Side-chain replacements in a minibinder against GfcR

A binder for this site on the archaeal transcriptional regulator GfcR has to cover hydrophobic side chains that lie among charged and polar groups. Burying the former is favorable, but burying the latter costs their hydrogen bonds to water unless the binder supplies new partners.

The target sequence, possibly a single domain, is: MKSLEELYNRALELKNKGMSDKEISTELHLSVNTITWLLSKDLKGNSVSDTKIGWRSVGVYGNRIEKIAEVMADIVTEEISLDNVTSIIGITINGIPYATMLSDLLDRELIVYRPHPSGKEGMFSSNFAGVKGKKIVIIDDVISTGETMKRTIEDVHNQGGEVVLCVVLVSKLNSDEINNVPVRSLIRATMVG

The starting design, a helical minibinder of 86 residues, is: GDDDDDLAALEAILLEAQKAAAGGGDRKDFVEVYIEFVEAYEELLEDDDDDDDLDEELEELLEAFIDIFASALAQADERRRRRRRR

The predicted pose of the binder on its target:
Amino acid sequence: MKSLEELYNRALELKNKGMSDKEISTELHLSVNTITWLLSKDLKGNSVSDTKIGWRSVGVYGNRIEKIAEVMADIVTEEISLDNVTSIIGITINGIPYATMLSDLLDRELIVYRPHPSGKEGMFSSNFAGVKGKKIVIIDDVISTGETMKRTIEDVHNQGGEVVLCVVLVSKLNSDEINNVPVRSLIRATMVG
Amino acid sequence: GDDDDDLAALEAILLEAQKAAAGGGDRKDFVEVYIEFVEAYEELLEDDDDDDDLDEELEELLEAFIDIFASALAQADERRRRRRRR
Repeated sequence: MKSLEELYNRALELKNKGMSDKEISTELHLSVNTITWLLSKDLKGNSVSDTKIGWRSVGVYGNRIEKIAEVMADIVTEEISLDNVTSIIGITINGIPYATMLSDLLDRELIVYRPHPSGKEGMFSSNFAGVKGKKIVIIDDVISTGETMKRTIEDVHNQGGEVVLCVVLVSKLNSDEINNVPVRSLIRATMVG
Repeated sequence: GDDDDDLAALEAILLEAQKAAAGGGDRKDFVEVYIEFVEAYEELLEDDDDDDDLDEELEELLEAFIDIFASALAQADERRRRRRRR
């Protein structure tokens, strides 16, 4: 049986069929306290926090994405001189709309980075600019654990580029940096508890 | 929805992107098509119940879409390239 998410989904299924927490406890061989904890904890909120922080009123309209990219451009110019920025990386999938608009606003190259599904080394799309010798701002929509961003920074550095700033729509990090690269966000989401 | 219907929707969006590129759409048009693709892609990804064959097909569709998007954007940007180089 898979992880905690599978137990949550199973418990929720049984609950929706009308079983009590005690009956679910017996069925799944878990304590009643564990069942109550599973169903009272929003595990999708912790693992799928995107659905708890709704930005769909922005993310589905190109003109609103452009306005957010204008805010991102203001952040970039506040944090660093544009003379020190050659290129913008967009992280697929949801970072691309913002990075596309930002690269136009700042008149800089667009680089597209595709993370590896397992968290290993990703790919830079050959249809866009390369990273060698570049000074790069990375754009994404959400940073949760920071692992994707950390891998992206490492992959850029390994290919001879330099990441000077990361800008995202939402950050769940407690820190304002990753691998000594500053991270800025429009929204900070703080873990409660 | 049905996974086959969702895959067909993604393929239809790929065709829309190709047509928009040929028709001379602007950058906002391509971003809007990208958003439509992402919405359909993410819905299908959330329905993915550890089906490895579906995961592989989704990655292939994503790669194809990014290639089409890059081509469309490059064509749109060619009309504005001189202003970017000032």

All structures and outcomes here are computed by structure prediction, and real binding may differ.

The binder's second helix lies against target Val60, Ile65, Ile93 and Pro97, while its third reaches toward target Arg114 and Phe128. Each round makes replacements in the binder and is compared with the working design, the best so far.

Round 1 combines p.Tyr41Ile and p.Ile66His. The tyrosine rests on target Ile93, and the isoleucine grazes target Thr92, Val112, Ser125 and Phe128. The variant is predicted to bind worse and has no reliable placement. A shorter side chain may lose Ile93, or histidine may be too polar for its surroundings.

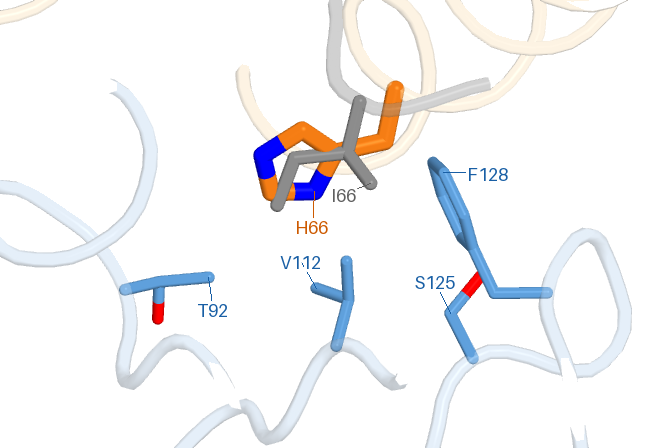
The replacement p.Ile66His beside target Thr92, Val112, Ser125 and Phe128, with the old side chain gray, the new one orange and target residues blue. Each close-up shows one of several predicted models, with close polar atoms joined by dashes; the text counts only contacts that most of the models share.

Round 2 pairs p.Asp6Arg, away from the interface in the first helix, with p.Arg27His, where arginine packs against target Thr100 and Asp104. This design comes out ahead in the prediction, and both replacements are kept. His27 retains Asp104, binder Phe69 gains Thr100, and binder Lys28 loses target Met101. The compact ring may let the helices settle better, though Arg6 could contribute indirectly.

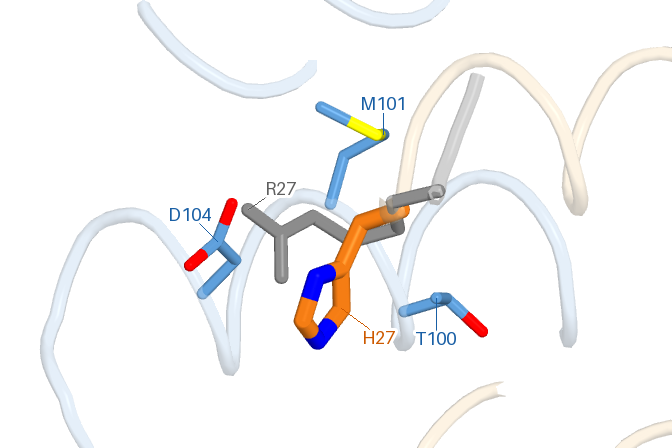
The replacement p.Arg27His near target Thr100, Met101 and Asp104.

Round 3 introduces p.Glu32Asp, p.Tyr34His and p.Val38Ala. Glu32 lies on target Gly62 and Val38 on target Ile93. Tyr34 hydrogen-bonds to the Ile93 backbone and packs against target Ile93, Ile96 and Pro97. The set is expected to hurt greatly, and no dependable complex emerges. All three side chains shrink, which probably uncovers the hydrophobic patch.

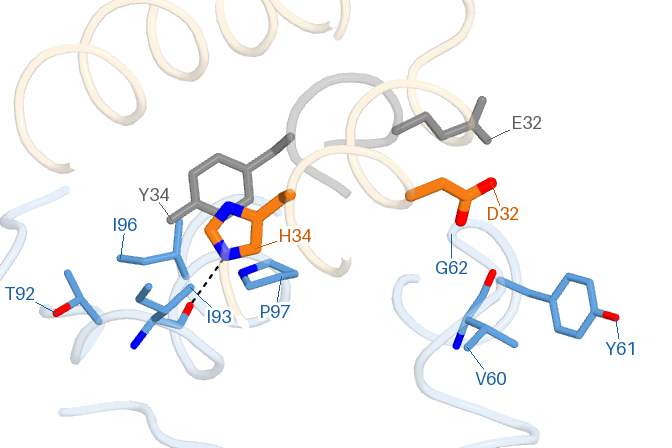
The replacements p.Tyr34His and p.Glu32Asp near target Gly62, Ile93, Ile96 and Pro97.

In round 4, p.His27Tyr alters a contact with target Asp104, and p.Phe69Leu removes a ring lying on target Ile96 and Thr100. The pair ranks far worse, with the binder's position uncertain. Tyrosine may be too broad for its site, or leucine may fill space less well than a flat ring.

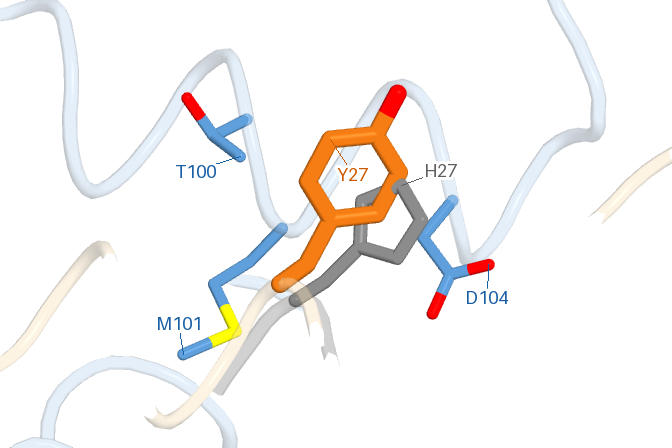
The replacement p.His27Tyr near target Thr100, Met101 and Asp104.

Round 5 makes p.Ala70Leu, where alanine touches target Asn127 and Phe128, and p.Arg80Lys, where arginine forms a salt bridge with target Asp104. The result is predicted to bind better and becomes the working design. In a shifted pose, Leu70 packs against target Leu110, Val112, Ser125 and Ser126, with a backbone hydrogen bond to Asn127, while Lys80 preserves the bridge. Binder Asp67 loses its hydrogen bond to Asn127. Wider burial by leucine is the likeliest benefit, although it is not tested alone.

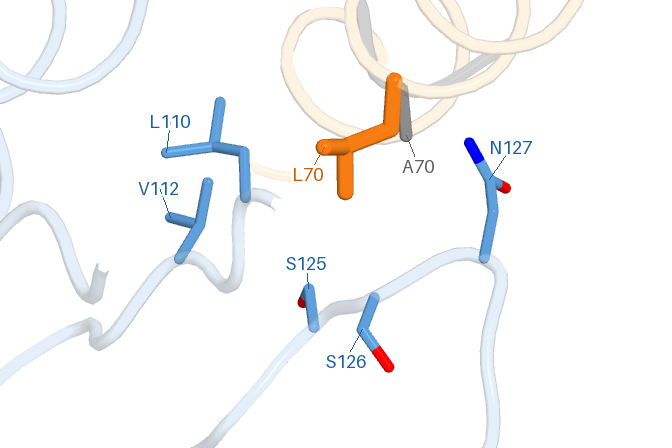
The replacement p.Ala70Leu among target Leu110, Val112, Ser125, Ser126 and Asn127.

Round 6 brings p.Asp26Thr, p.Lys28Arg and p.Glu59Asn. Asp26 is a loop residue without a steady partner. Lys28 touches target Gly62, hydrogen-bonds to target Asn63 and pairs with target Glu66, while Glu59 pairs with target Arg114. The design ranks better, so all three carry forward. The pose moves again, and Arg28 keeps the Glu66 bridge while packing against Gly62, Asn63 and target Met101. Its broader reach may outweigh the bridge lost by Asn59, which only brushes Arg114.

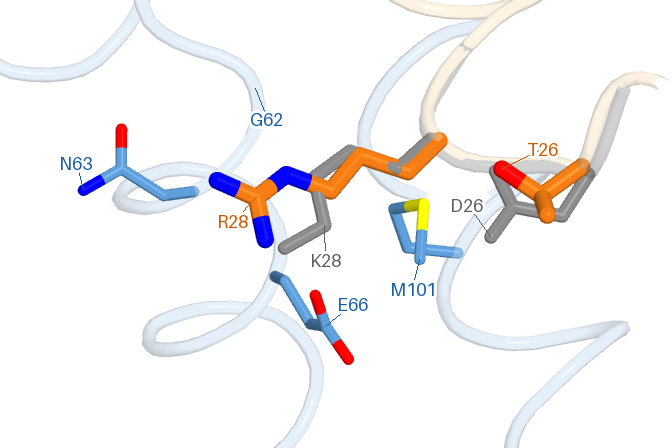
The replacements p.Lys28Arg and p.Asp26Thr, with target Gly62, Asn63, Glu66 and Met101.

Round 7 tests p.Glu42His, p.Glu56Ala and p.Ser71Gln. Glu42 lightly touches target Asn94, Ser71 does the same to target Asn127, and binder Glu56 has no lasting contact. The variant falls far behind in the prediction. His42 skims target Ile93 and Asn94, and Gln71 stays at Asn127; such small differences do not explain the loss.

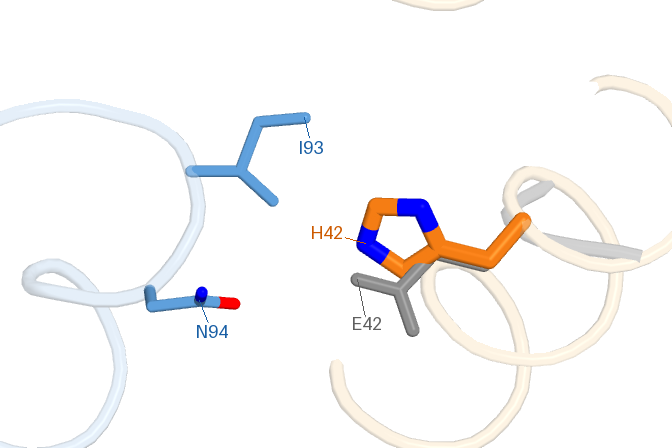
The replacement p.Glu42His beside target Ile93 and Asn94.

Round 8 joins p.Arg28Tyr, p.Glu39Lys and p.Asp67Tyr. Arg28 and Glu39 form salt bridges with target Glu66 and Arg56, respectively, and Asp67 grazes target Ser125. Predicted binding is much worse, with no trustworthy pose. Charge is a plausible cause, since tyrosine cannot replace the first ion pair and lysine would repel Arg56.

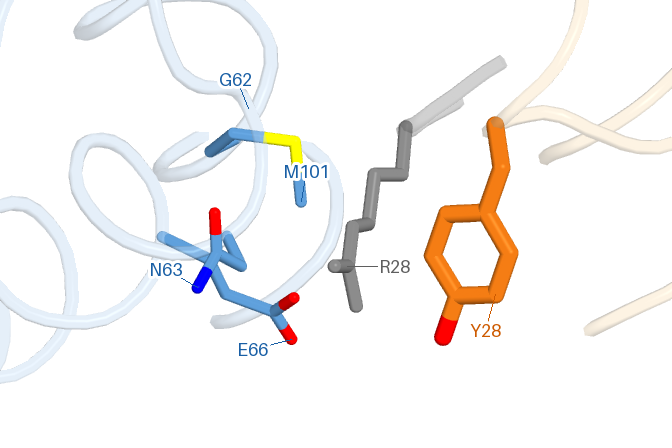
The replacement p.Arg28Tyr near target Gly62, Asn63, Glu66 and Met101.

Round 9 combines p.His27Tyr, p.Ser71Asn and p.Lys80Arg. His27 now rests on target Thr100 and Asp104, Ser71 brushes target Asn127, and Lys80 engages both the backbone and the charge of Asp104. The design ranks much worse and cannot be placed reliably. Arginine at 80 has bridged to Asp104 before, so suspicion falls more on the larger side chains at 27 and 71.

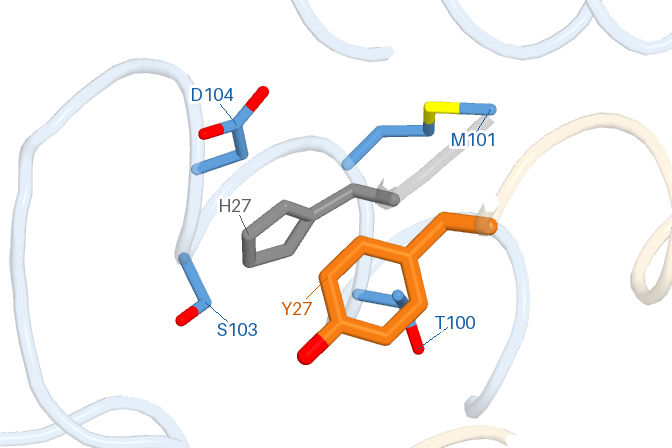
The replacement p.His27Tyr near target Thr100, Met101, Ser103 and Asp104.

Round 10 makes p.Tyr41Ile, p.Ile66Trp and p.Phe69Gln. The old residues pack, in order, on target Ile93, on target Val112 and Arg114, and on target Ile96 and Thr100. These changes are expected to hurt severely, and the complex is poorly defined. Tryptophan may crowd the target's strands, while the other replacements give up aromatic surfaces.

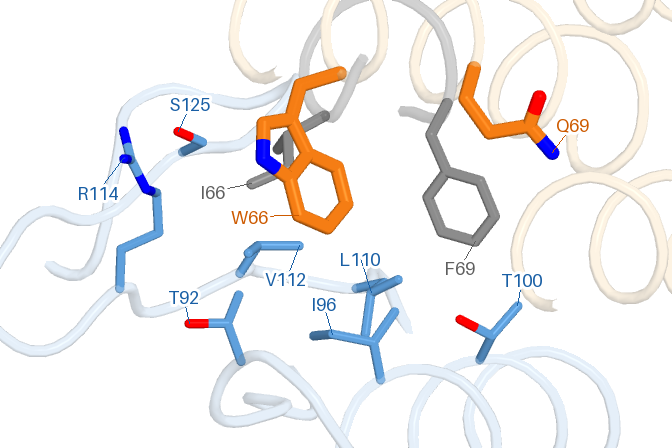
The replacements p.Ile66Trp and p.Phe69Gln near target Ile96, Thr100, Val112 and Arg114.

Round 11 introduces p.Tyr34Phe, p.Asp49Gly and p.Arg79Ile. Only Tyr34 has steady target contacts, including its hydrogen bond to the Ile93 backbone. The variant comes out far behind in the prediction, without a settled pose. Phenylalanine keeps the ring but lacks the hydroxyl, which suggests that this bond matters, though indirect effects of the other replacements remain possible.

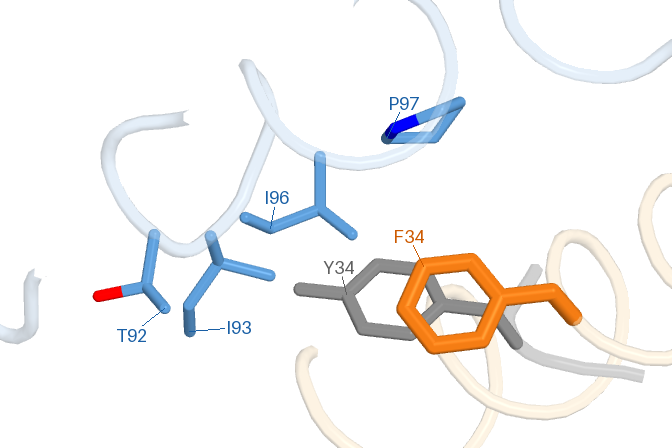
The replacement p.Tyr34Phe beside target Thr92, Ile93, Ile96 and Pro97.

In round 12, p.Glu42His changes the light contact with target Asn94, and p.Phe69His changes the ring on target Ile96 and Thr100. The ranking is essentially unchanged, and the working design stands. His69 hydrogen-bonds to Thr100, perhaps compensating for lost packing on Ile96. His42 again skims target Ile93 and Asn94, and appears tolerable in this combination.

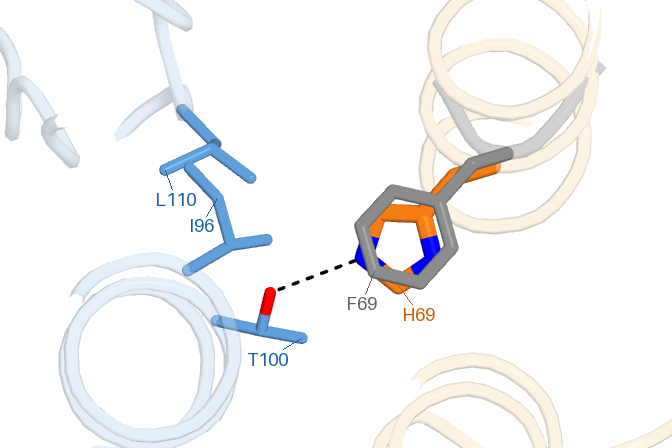
The replacement p.Phe69His near target Ile96, Thr100 and Leu110.

Round 13 combines p.Phe69His with p.Leu73Ile and p.Ala74Leu. Phe69 lies on target Ile96 and Thr100, Leu73 also meets Thr100, and Ala74 just reaches target Asn127. The set is expected to help and is adopted. His69 both packs on and hydrogen-bonds to Thr100, Ile73 adds target Leu110, and Leu74 covers Asn127 and target Phe128. Since His69 brings no gain in round 12, the added packing at 73 and 74 is the likelier source.

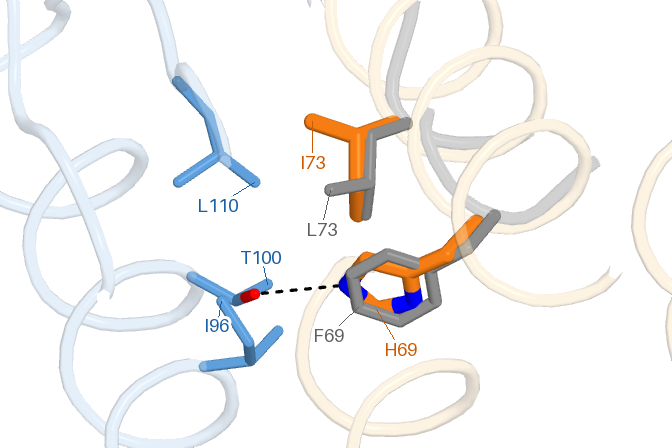
The replacements p.Phe69His and p.Leu73Ile near target Ile96, Thr100 and Leu110.

Round 14 tests p.Ile35Leu, p.Ser71Gln and p.Arg79Ile. Ile35 sits against target Val60 and Ile65, Ser71 grazes target Asn127, and Arg79 has no steady partner. This variant is predicted to bind far worse. The pose shifts, Gln71 makes no lasting contact, and Leu35 trades its site for target Pro97. Isoleucine's branching may suit the original site better, but both accompanying replacements also occur in earlier losses.

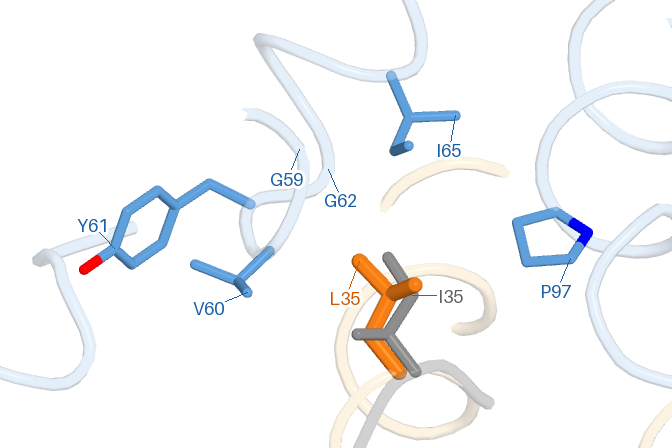
The replacement p.Ile35Leu near target Val60, Ile65 and Pro97.

Round 15 makes p.Glu42His, p.Glu57Ser and p.Asp77Gly. Of the old residues, only Glu42 touches the target, faintly, at Asn94. The design ranks far worse. His42 keeps that faint contact, but binder Arg28 loses target Met101, and binder Leu70 loses target Leu110 and Val112. Glycine may loosen the third helix and so disturb packing at a distance.

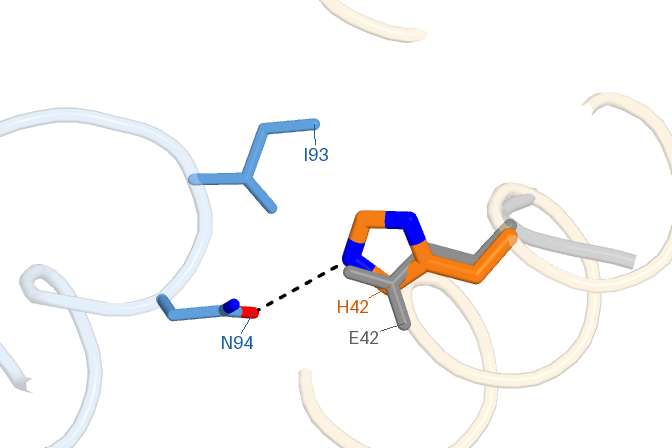
The replacement p.Glu42His near target Ile93 and Asn94.

Round 16 brings p.Glu39Lys, p.Leu74Met and p.Lys80Gln. Glu39 and Lys80 pair with target Arg56 and Asp104, respectively, and Leu74 covers target Asn127 and Phe128. The prediction puts the variant far behind and leaves its placement unresolved. Neither salt bridge could survive, which may be enough to explain the result whatever methionine does.

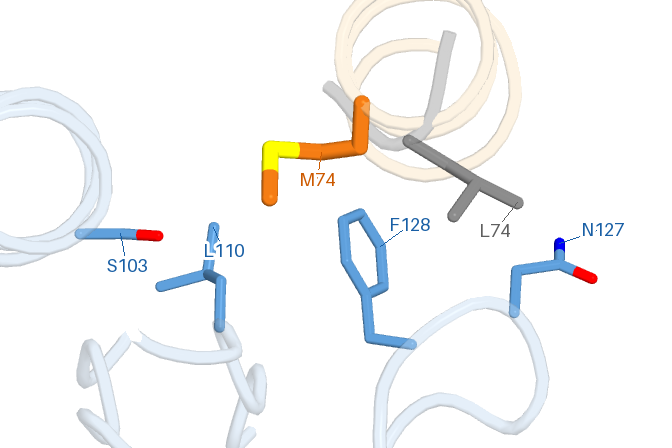
The replacement p.Leu74Met near target Ser103, Leu110, Asn127 and Phe128.

Round 17 pairs p.Leu15Gly, at a first-helix position without steady target contact, with p.Ile73Ala, where isoleucine packs on target Thr100 and Leu110. The pair is expected to hurt badly, and no firm pose results. Alanine would leave a gap at the interface, and glycine could destabilize the binder's own fold.

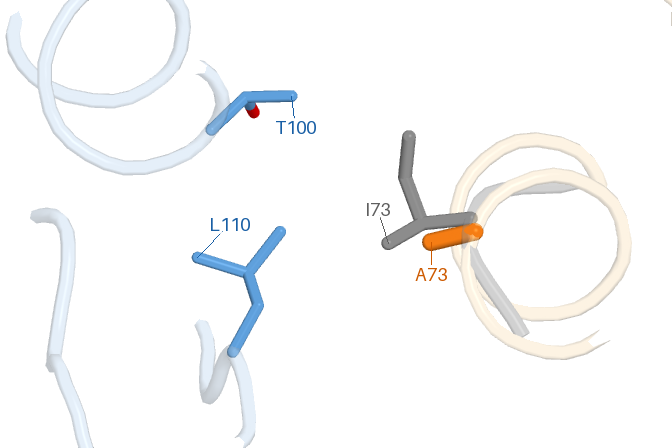
The replacement p.Ile73Ala beside target Thr100 and Leu110.

Round 18 combines p.Arg28Tyr, p.Glu39Asp and p.Ile73Glu. Arg28 bridges to target Glu66, Glu39 bridges to target Arg56, and Ile73 lies on target Thr100 and Leu110. The variant ranks much worse and lacks a credible pose. Tyrosine removes a charge, aspartate may fall short of Arg56, and glutamate would put a carboxylate against a hydrophobic surface.

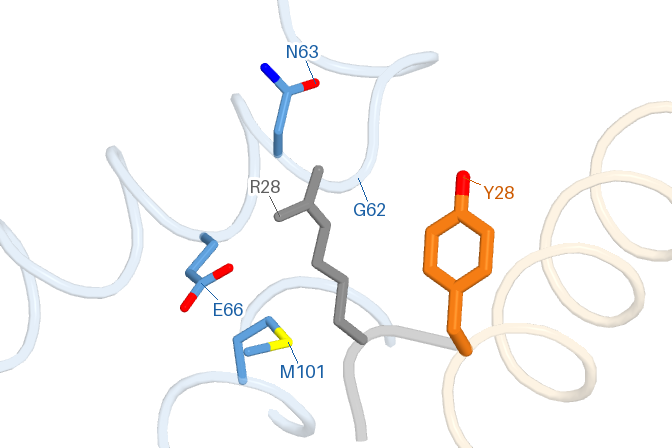
The replacement p.Arg28Tyr beside target Gly62, Asn63, Glu66 and Met101.

The best design is that of round 13, which also carries the replacements of rounds 2, 5 and 6. It ranks far better than the start, and its interface is predicted with confidence.

Its sequence is: GDDDDRLAALEAILLEAQKAAAGGGTHRDFVEVYIEFVEAYEELLEDDDDDDDLDEELNELLEAFIDIHLSAILQADERKRRRRRR

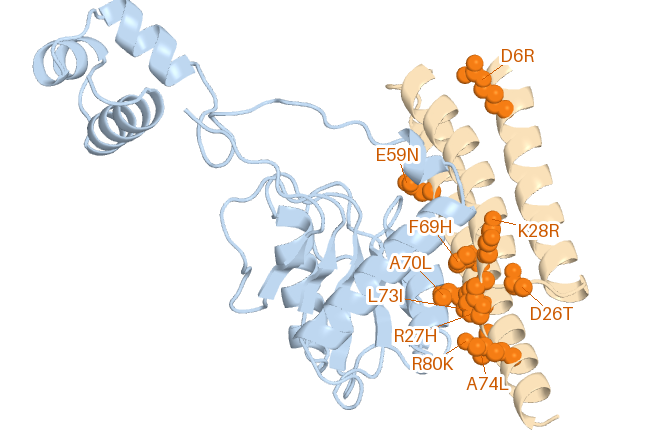
The whole final complex, with the target pale blue, the binder pale orange and side chains that differ from the start as orange spheres.

Because every round changes several residues, preferences at single positions remain inferences. On the binder's second helix, the predictions favor hydrophobic Val31, Ile35 and Val38, with Tyr34 and Tyr41, covering target Val60, Ile65, Ile93, Ile96 and Pro97, and with the Tyr34 hydroxyl retained. On the third, they favor branched aliphatic side chains at 66, 70, 73 and 74, against target Leu110, Val112 and Phe128. Near target Thr100, histidine suits position 27, and either histidine or phenylalanine suits 69.

Around this core, the predictions favor complementary charges: binder Arg28 for target Glu66, Glu39 for target Arg56, Glu63 for target Arg114, and Lys80 for target Asp104. They disfavor variants that break the ion pairs at 28, 39 or 80, shrink the core side chains to alanine, put a charge at 73, place tyrosine at 27, enlarge Ser71 or introduce glycine into a helix.